Target, an HTH luxR-type domain-containing protein from Pseudomonas: MNIATITAGNWAGSLGRGLAPRELEATLYAANDLTAKEIARLMGITPGAVSKRLDDAKFKLGVRSIRGLVMEAFKRGLIHTFTPDPQQQNSDCEGVFLA
Starting binder, an 88-residue minibinder: DEEDILKEFKEYTKDNPILRKMIKLMDKKDAKAFVRFLKSFGYEKMSRKQRRNSLKQMLRLFADFYKDEGKDELAEKFEKLLKELEKQ

The site centered on one target helix, which offered R67, G68, V70, M71, F74 and K75. Beside it lay W11, H80 and T81 on strands and N10, D33, S65 and T83 in loops. The middle was greasy, with W11, V70, M71 and F74, while R67, K75 and D33 put charge around it. The binder met this surface with its helices 3 and 4. Every structure and every binding outcome here was computed, not measured in a laboratory.

## Design 1: positions 53 and 65

The mutations were N to Y at position 53 and F to S at position 65, both on helix 4. N53 hydrogen-bonded to the target's T83 and to the backbone of its F82, while F65 lay against the target's G68 and M71. For the N53Y, F65S variant, the predicted strength of binding shrank by a wide margin, so the start remained the running best. The model gave no dependable placement from which to read new contacts. Serine is small and polar, so lost greasy contact at M71 may have contributed, but the two changes cannot be separated.

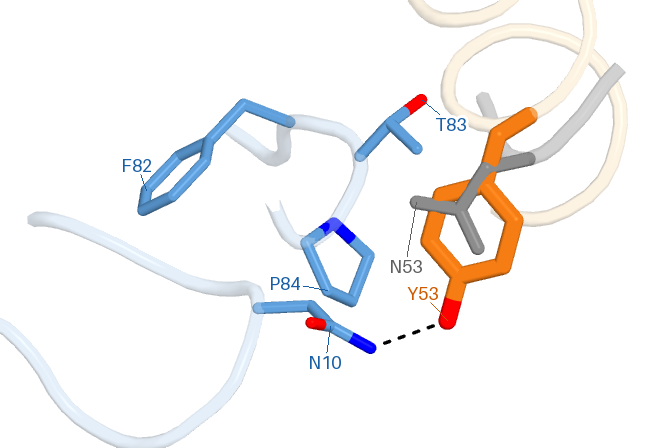
N53Y in close-up, with the old side chain gray, the new one orange, and the target's N10, F82, T83 and P84 blue. Dashes in these pictures mark polar contacts in a single prediction; the description keeps to bonds found in a majority of the models.

## Design 2: positions 53 and 62

This design combined N to L at position 53 with F to W at position 62. N53 made the hydrogen bonds just described, and F62, also on helix 4, pressed against the target's M71 and F74. As far as binding the target goes, the N53L and F62W pair was predicted to be strongly detrimental, and the running best did not change. No trustworthy new interface emerged. Leucine cannot make the side-chain hydrogen bonds of asparagine, and tryptophan is bulkier than phenylalanine; either could have mattered.

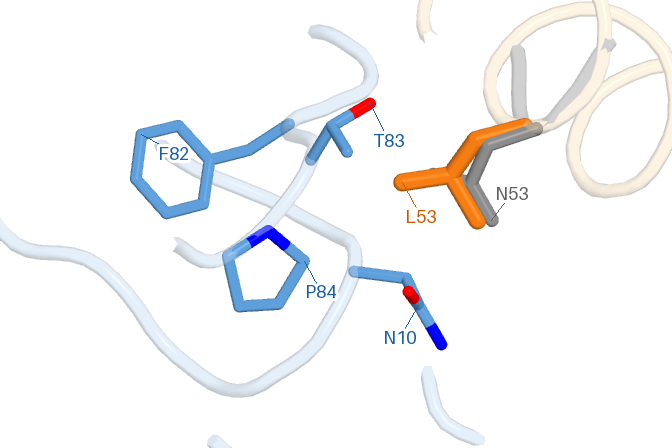
N53L laid onto the earlier design's pose, near the target's N10, F82, T83 and P84.

## Design 3: positions 58 and 65

Here M became Y at position 58 and F became Y at position 65. Helix 4's M58 touched the target's F74, and F65 covered G68 and M71. Re: M58Y and F65Y on this binder, the model had it binding the target much more loosely, and the running best was kept. Y58 nonetheless reached the target's W11, F74 and T81, with a hydrogen bond to T81. Y65 kept its predecessor's contacts, and the binder's D64 gained a salt bridge with the target's R67. The contacts do not explain so large a loss.

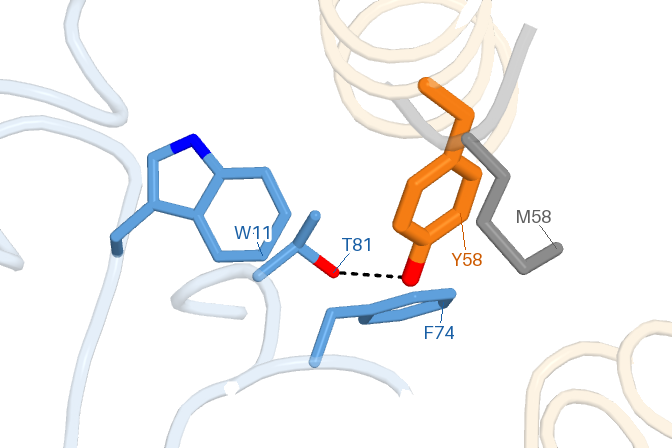
M58Y in close-up, with the target's W11, F74 and T81.

## Design 4: positions 54 and 61

The mutations were S to Y at position 54 and L to F at position 61. S54 hydrogen-bonded to the target's T81. L61 sat in the greasy center of the site, touching W11, V70, M71 and F74. When introduced into this binder, S54Y with L61F was predicted to impair binding to the target severely, leaving the running best in place. The interface could not be modelled with confidence. Both new side chains are larger than the old ones, so crowding is a plausible cause.

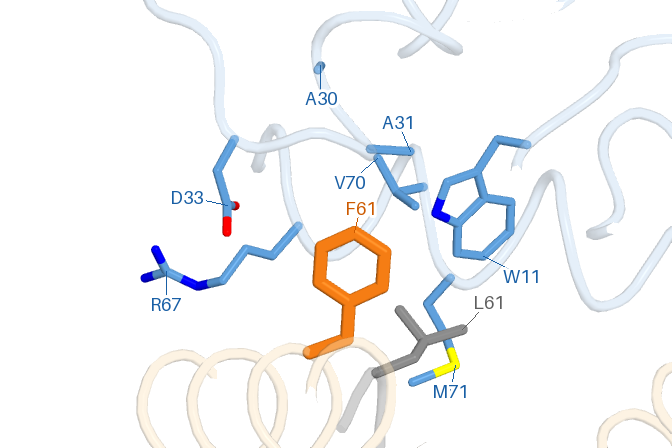
L61F in close-up, with the target's W11, A30, A31, D33, R67, V70 and M71.

## Design 5: position 40

A single mutation replaced S with L at position 40, on helix 3. S40 had no steady contact with the target. For the S40L variant, the predicted strength of binding shrank greatly, and the running best carried on unchanged. The model offered no reliable pose, and since the old residue was not part of the interface, contacts cannot account for the result.

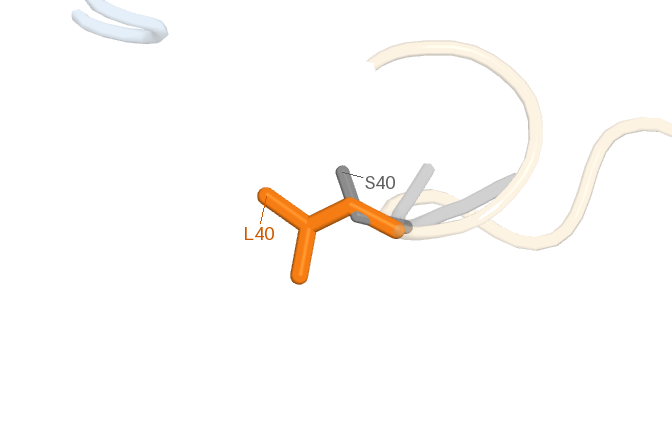
S40L laid onto the earlier design's pose, with no target residue close enough to be drawn.

## Design 6: position 60

The mutation was R to K at position 60, on helix 4. R60 only grazed the target's D33. As far as binding the target goes, R60K was predicted to be beneficial, and it became the new running best. K60 formed a salt bridge with D33, and the binder's F41 additionally met the target's G77. Opposite charges suit each other here, but arginine is positive too, so charge alone does not explain the gain.

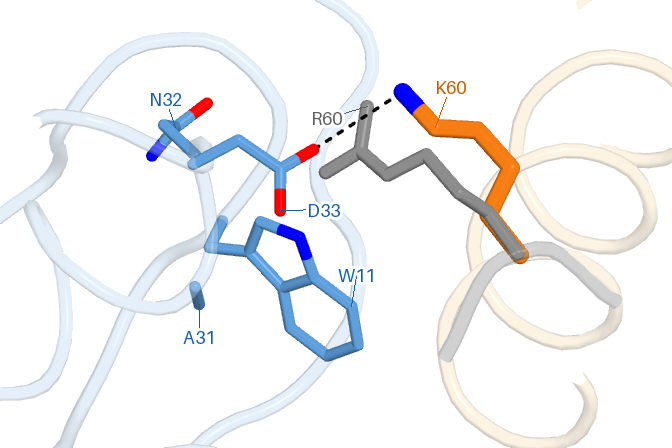
R60K in close-up, with the target's W11, A31, N32 and D33.

## Design 7: positions 61 and 65

With K60 in place, L became N at position 61 and F became M at position 65. L61 still filled the space among the target's W11, V70, M71 and F74, and F65 still covered G68 and M71. Re: L61N and F65M on this binder, the prediction was much looser binding to the target, so the R60K design was retained. No settled set of contacts followed. Asparagine's polar side chain probably suited that greasy pocket poorly, though F65M may have shared in the loss.

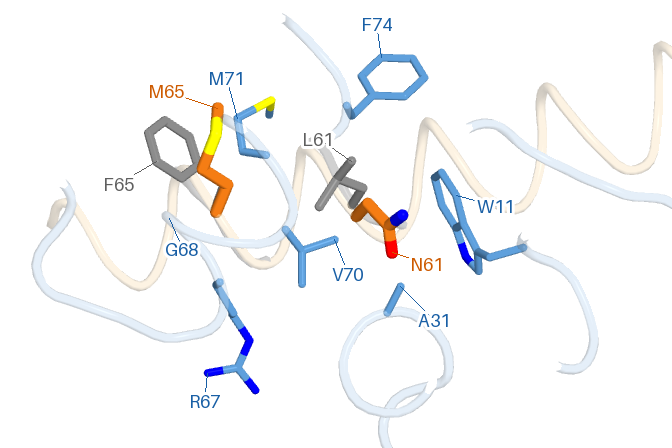
L61N and F65M laid onto the earlier design's pose, with the target's W11, A31, R67, G68, V70, M71 and F74.

## Design 8: positions 41 and 65

The mutations were F to I at position 41 and F to Y at position 65. Helix 3's F41 rested on the target's G77 and H80; F65 rested on G68 and M71. When introduced into this binder, F41I with F65Y was predicted to impair binding to the target heavily, and the running best stayed put. The binder shifted in its modelled pose. I41 made only marginal contact with T81, while Y65 held on to G68 and M71. N53 lost its hydrogen bond to the backbone of F82, and S54 lost its packing against T81. The loss of an aromatic ring at position 41 may have loosened this edge.

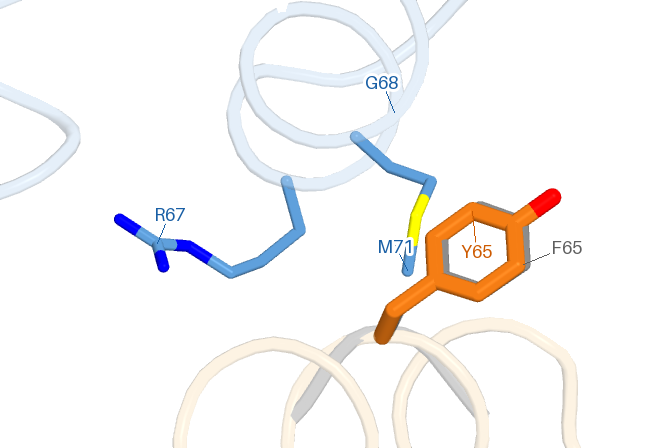
F65Y in close-up, with the target's R67, G68 and M71.

## Design 9: positions 46 and 61

This design carried M to W at position 46 and L to V at position 61. M46, in a loop, had no steady target contact, whereas L61 lay against W11, V70, M71 and F74. For the M46W, L61V variant, the predicted strength of binding shrank sharply; the running best was not replaced. The resulting interface was too uncertain to read. Valine is shorter than leucine and may have filled the pocket less well, but M46W was not tested apart.

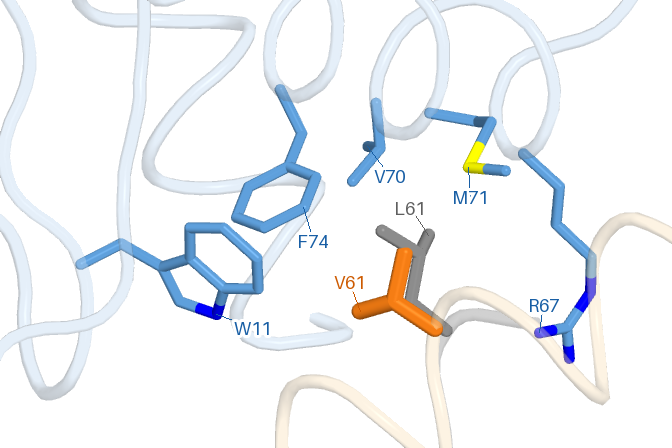
L61V in close-up, with the target's W11, R67, V70, M71 and F74.

## Design 10: position 33

A became I at position 33, on helix 3, where the alanine had no steady contact with the target. As far as binding the target goes, A33I was predicted to be neutral, and the running best was left as it was. I33 came just within reach of the target's K75, while F41 lost its contact with G77. A greasy side chain has little to offer a charged lysine, which may be why the added bulk brought no gain.

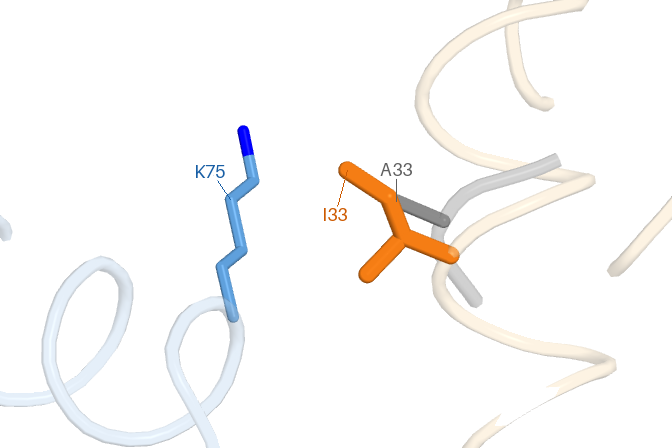
A33I in close-up, with the target's K75.

## Design 11: positions 41 and 65

The mutations were F to M at position 41 and F to I at position 65. F41 touched the target's G77 and H80, and F65 touched G68 and M71. Re: F41M and F65I on this binder, much looser binding to the target was predicted, and the running best held. The model could not place the complex convincingly. Both mutations removed an aromatic ring, a possible common cause that this pair cannot divide between them.

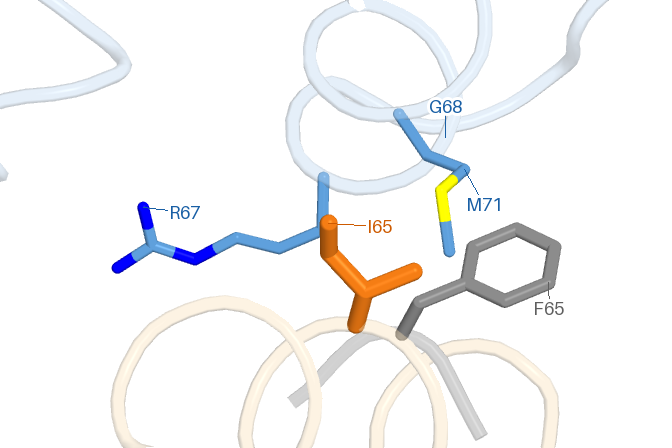
F65I in close-up, with the target's R67, G68 and M71.

## Design 12: positions 53 and 68

N became T at position 53 and D became E at position 68. N53 hydrogen-bonded to T83 and the backbone of F82, and D68, late in helix 4, formed a salt bridge with the target's R67. When introduced into this binder, N53T with D68E was predicted to impair binding to the target, though less drastically than many earlier changes. The running best stayed. T53 touched T83 without the hydrogen bonds. E68 gained one to S65 but lost the salt bridge, and F41 again lost G77. Weaker polar pairing could explain the decline.

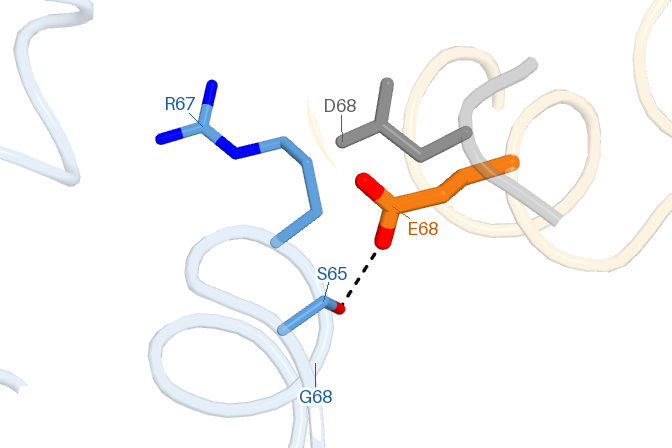
D68E in close-up, with the target's S65, R67 and G68.

## Design 13: positions 37 and 61

The mutations were F to W at position 37 and L to Y at position 61. Helix 3's F37 lay on the target's F74 and H80, and L61 occupied its usual place among W11, V70, M71 and F74. For the F37W, L61Y variant, the predicted strength of binding shrank markedly, and the running best went forward unaltered. No firm contacts could be assigned. Two larger side chains in an already filled interface may have been too much.

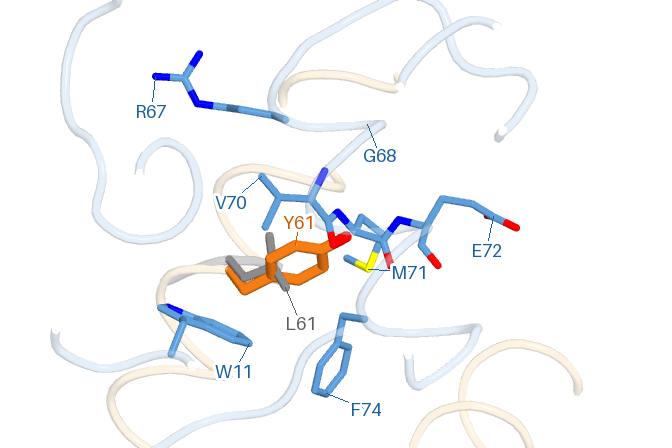
L61Y laid onto the earlier design's pose, with the target's W11, R67, G68, V70, M71, E72 and F74.

## Design 14: position 41

F to I at position 41 appeared alone this time. F41 was in contact with the target's G77 and H80. As far as binding the target goes, F41I was predicted to be severely detrimental, so the running best survived. I41 still touched H80, but N53 lost its hydrogen bond to the backbone of F82 and S54 lost its packing against T81. This showed that F41I was damaging without F65Y beside it. Isoleucine has no aromatic ring to set against H80, a likely part of the reason.

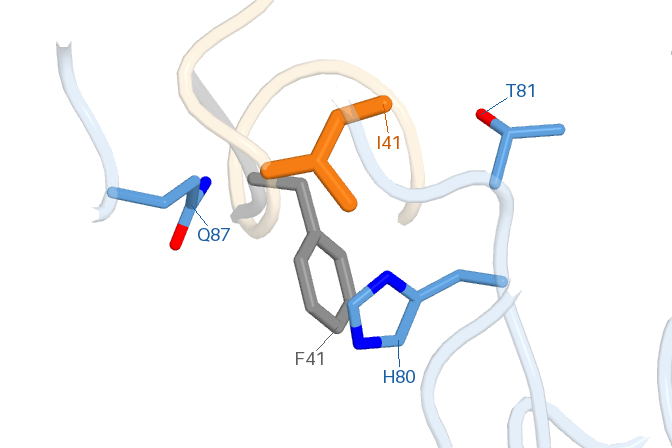
F41I with the old binder laid onto the new pose, near the target's H80, T81 and Q87.

## Design 15: positions 37 and 53

This design paired F to I at position 37 with N to L at position 53. F37 met the target's F74 and H80; N53 had its hydrogen bonds to T83 and the backbone of F82. Re: F37I and N53L on this binder, tighter binding to the target was predicted, and the pair joined R60K in the new running best. I37 touched F74 and K75, and L53 kept T83 but no hydrogen bond. F41 gained F74 and lost G77, while D68 lost its salt bridge with R67. Greasy contact around F74 may have outweighed the polar losses, with credit shared between the mutations.

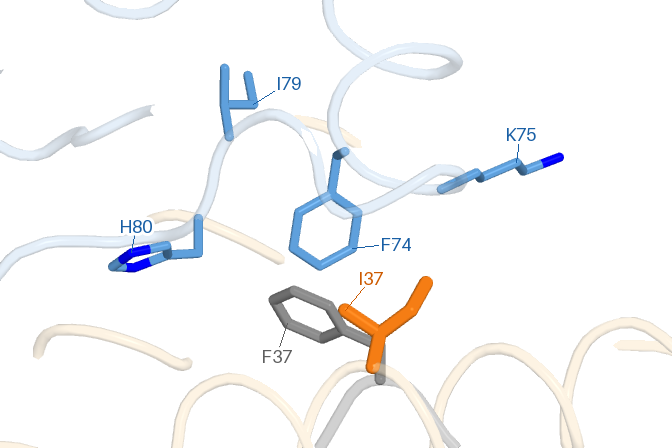
F37I in close-up, with the target's F74, K75, I79 and H80.

## Design 16: positions 61 and 68

L became I at position 61 and D became T at position 68. L61 touched W11, V70, M71 and F74, and D68 now lay against the target's R67 without a salt bridge. When introduced into this binder, L61I with D68T was predicted to impair binding to the target greatly; the running best was unaffected. I61 lost M71 but kept the other three, T68 still touched R67, and L53 lost T83. Threonine also removed a negative charge near positive R67, which may have added to the harm.

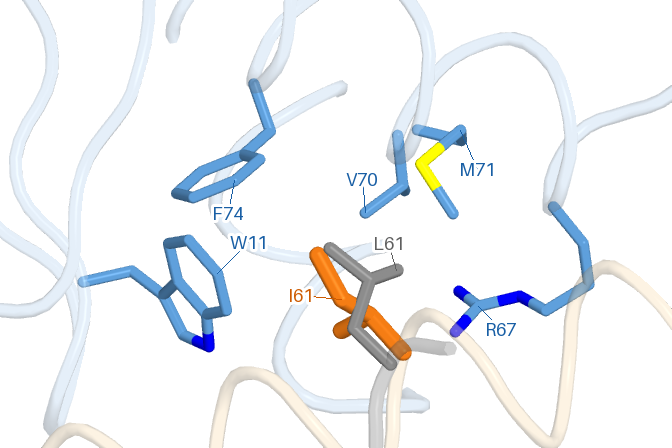
L61I in close-up, with the target's W11, R67, V70, M71 and F74.

## Design 17: position 62

The single mutation was F to N at position 62, where the phenylalanine covered the target's M71 and F74. For the F62N variant, the predicted strength of binding shrank by a large amount, and the running best persisted. The pose moved. N62 kept M71 but not F74, F41 lost F74, and L53 lost T83. The binder's D30 gained a salt bridge with the target's K75, and I37 reached G77. A polar side chain was probably a poor substitute on this greasy patch, and the new salt bridge did not make up for it.

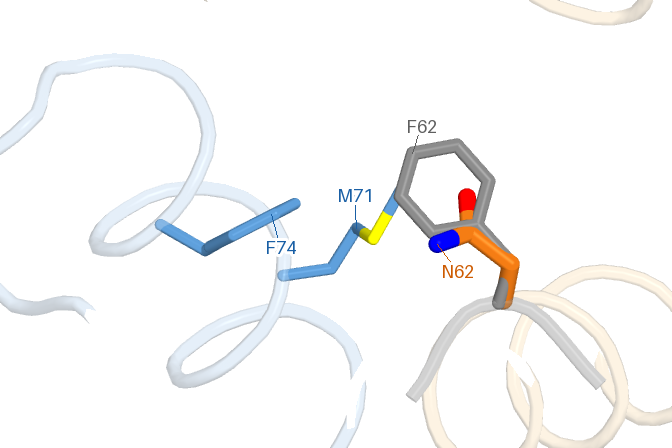
F62N in close-up, with the target's M71 and F74.

## Design 18: positions 50 and 65

The mutations were Q to E at position 50 and F to Y at position 65. Q50, near the start of helix 4, touched the target's T83, and F65 covered G68 and M71. As far as binding the target goes, Q50E with F65Y was predicted to be beneficial, and both entered the new running best. E50 and Y65 kept exactly the contacts of the residues they replaced, so the contacts do not explain the gain. Tyrosine did preserve the aromatic ring at position 65.

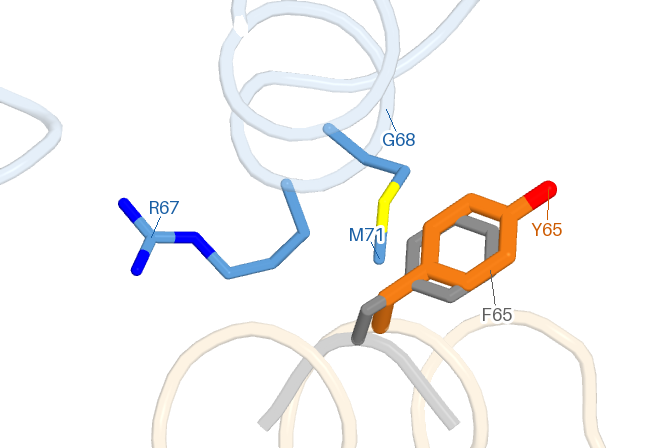
F65Y in close-up, with the target's R67, G68 and M71.

## Design 19: position 64

D became W at position 64, on helix 4. D64 sat close to the target's D33, an unfavorable pairing of like charges. Re: D64W on this binder, looser binding to the target was predicted, and the running best stood. W64 touched R67 and V70 and removed the like-charge clash, so the contacts alone would not have suggested a loss.

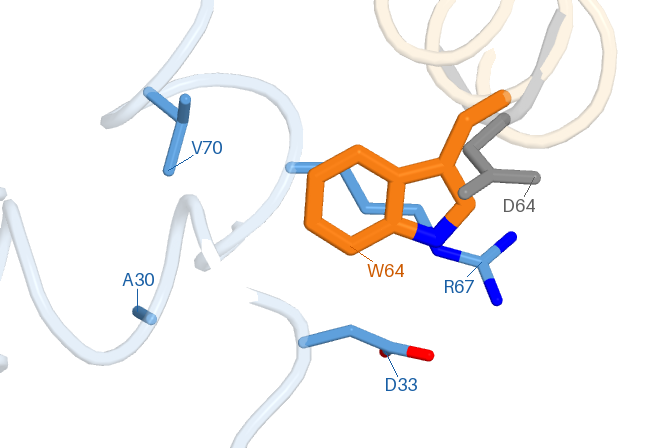
D64W in close-up, with the target's A30, D33, R67 and V70.

## The best design and what the site wants

The best design overall was the eighteenth, which carried F37I, Q50E, N53L, R60K and F65Y and was predicted to bind far better than the start.

Final binder: DEEDILKEFKEYTKDNPILRKMIKLMDKKDAKAFVRILKSFGYEKMSRKERRLSLKQMLKLFADYYKDEGKDELAEKFEKLLKELEKQ

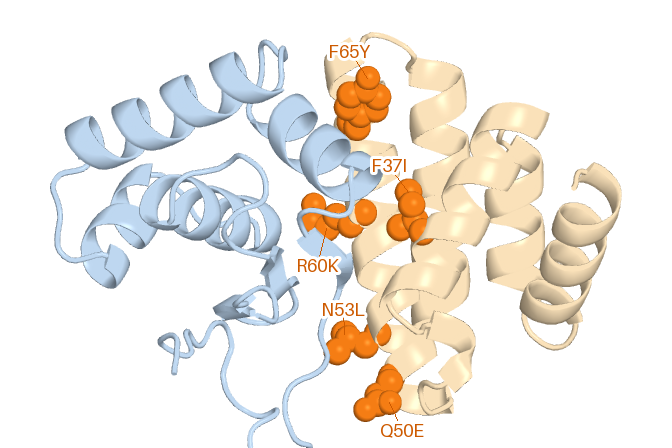
The whole final complex, with the target pale blue, the binder pale orange, and the side chains that differ from the start shown as orange spheres.

The predictions favored a binder that kept a greasy core on helix 4 against the target's W11, V70, M71 and F74. Leucine at position 61 was the safest choice: F, N, V, Y and I all appeared in much weaker designs, though always with a second mutation. Phenylalanine at 62 had firmer support, since asparagine alone was very harmful; tryptophan failed only in a pair.

Position 41 favored phenylalanine, as isoleucine alone was costly. Position 65 seemed to want an aromatic ring over G68 and M71. Tyrosine worked beside Q50E but not beside M58Y or F41I, and S, M and I appeared only in failing pairs. Position 37 accepted isoleucine together with N53L, so an aromatic ring was not essential there. Position 53 could give up its hydrogen bonds in that same pair, although leucine had failed beside F62W.

At the charged rim, lysine at 60 was favored near D33, though that salt bridge was not among the final design's steady contacts. Aspartate was the better-supported choice at 68, near R67, and at 64, where tryptophan alone was worse. Changes away from the contacts also deserved caution: S40L was very harmful by itself, while A33I made little difference. Overall, the predictions favored preserving the greasy center, avoiding polar replacements there, and testing paired mutations singly before trusting either one.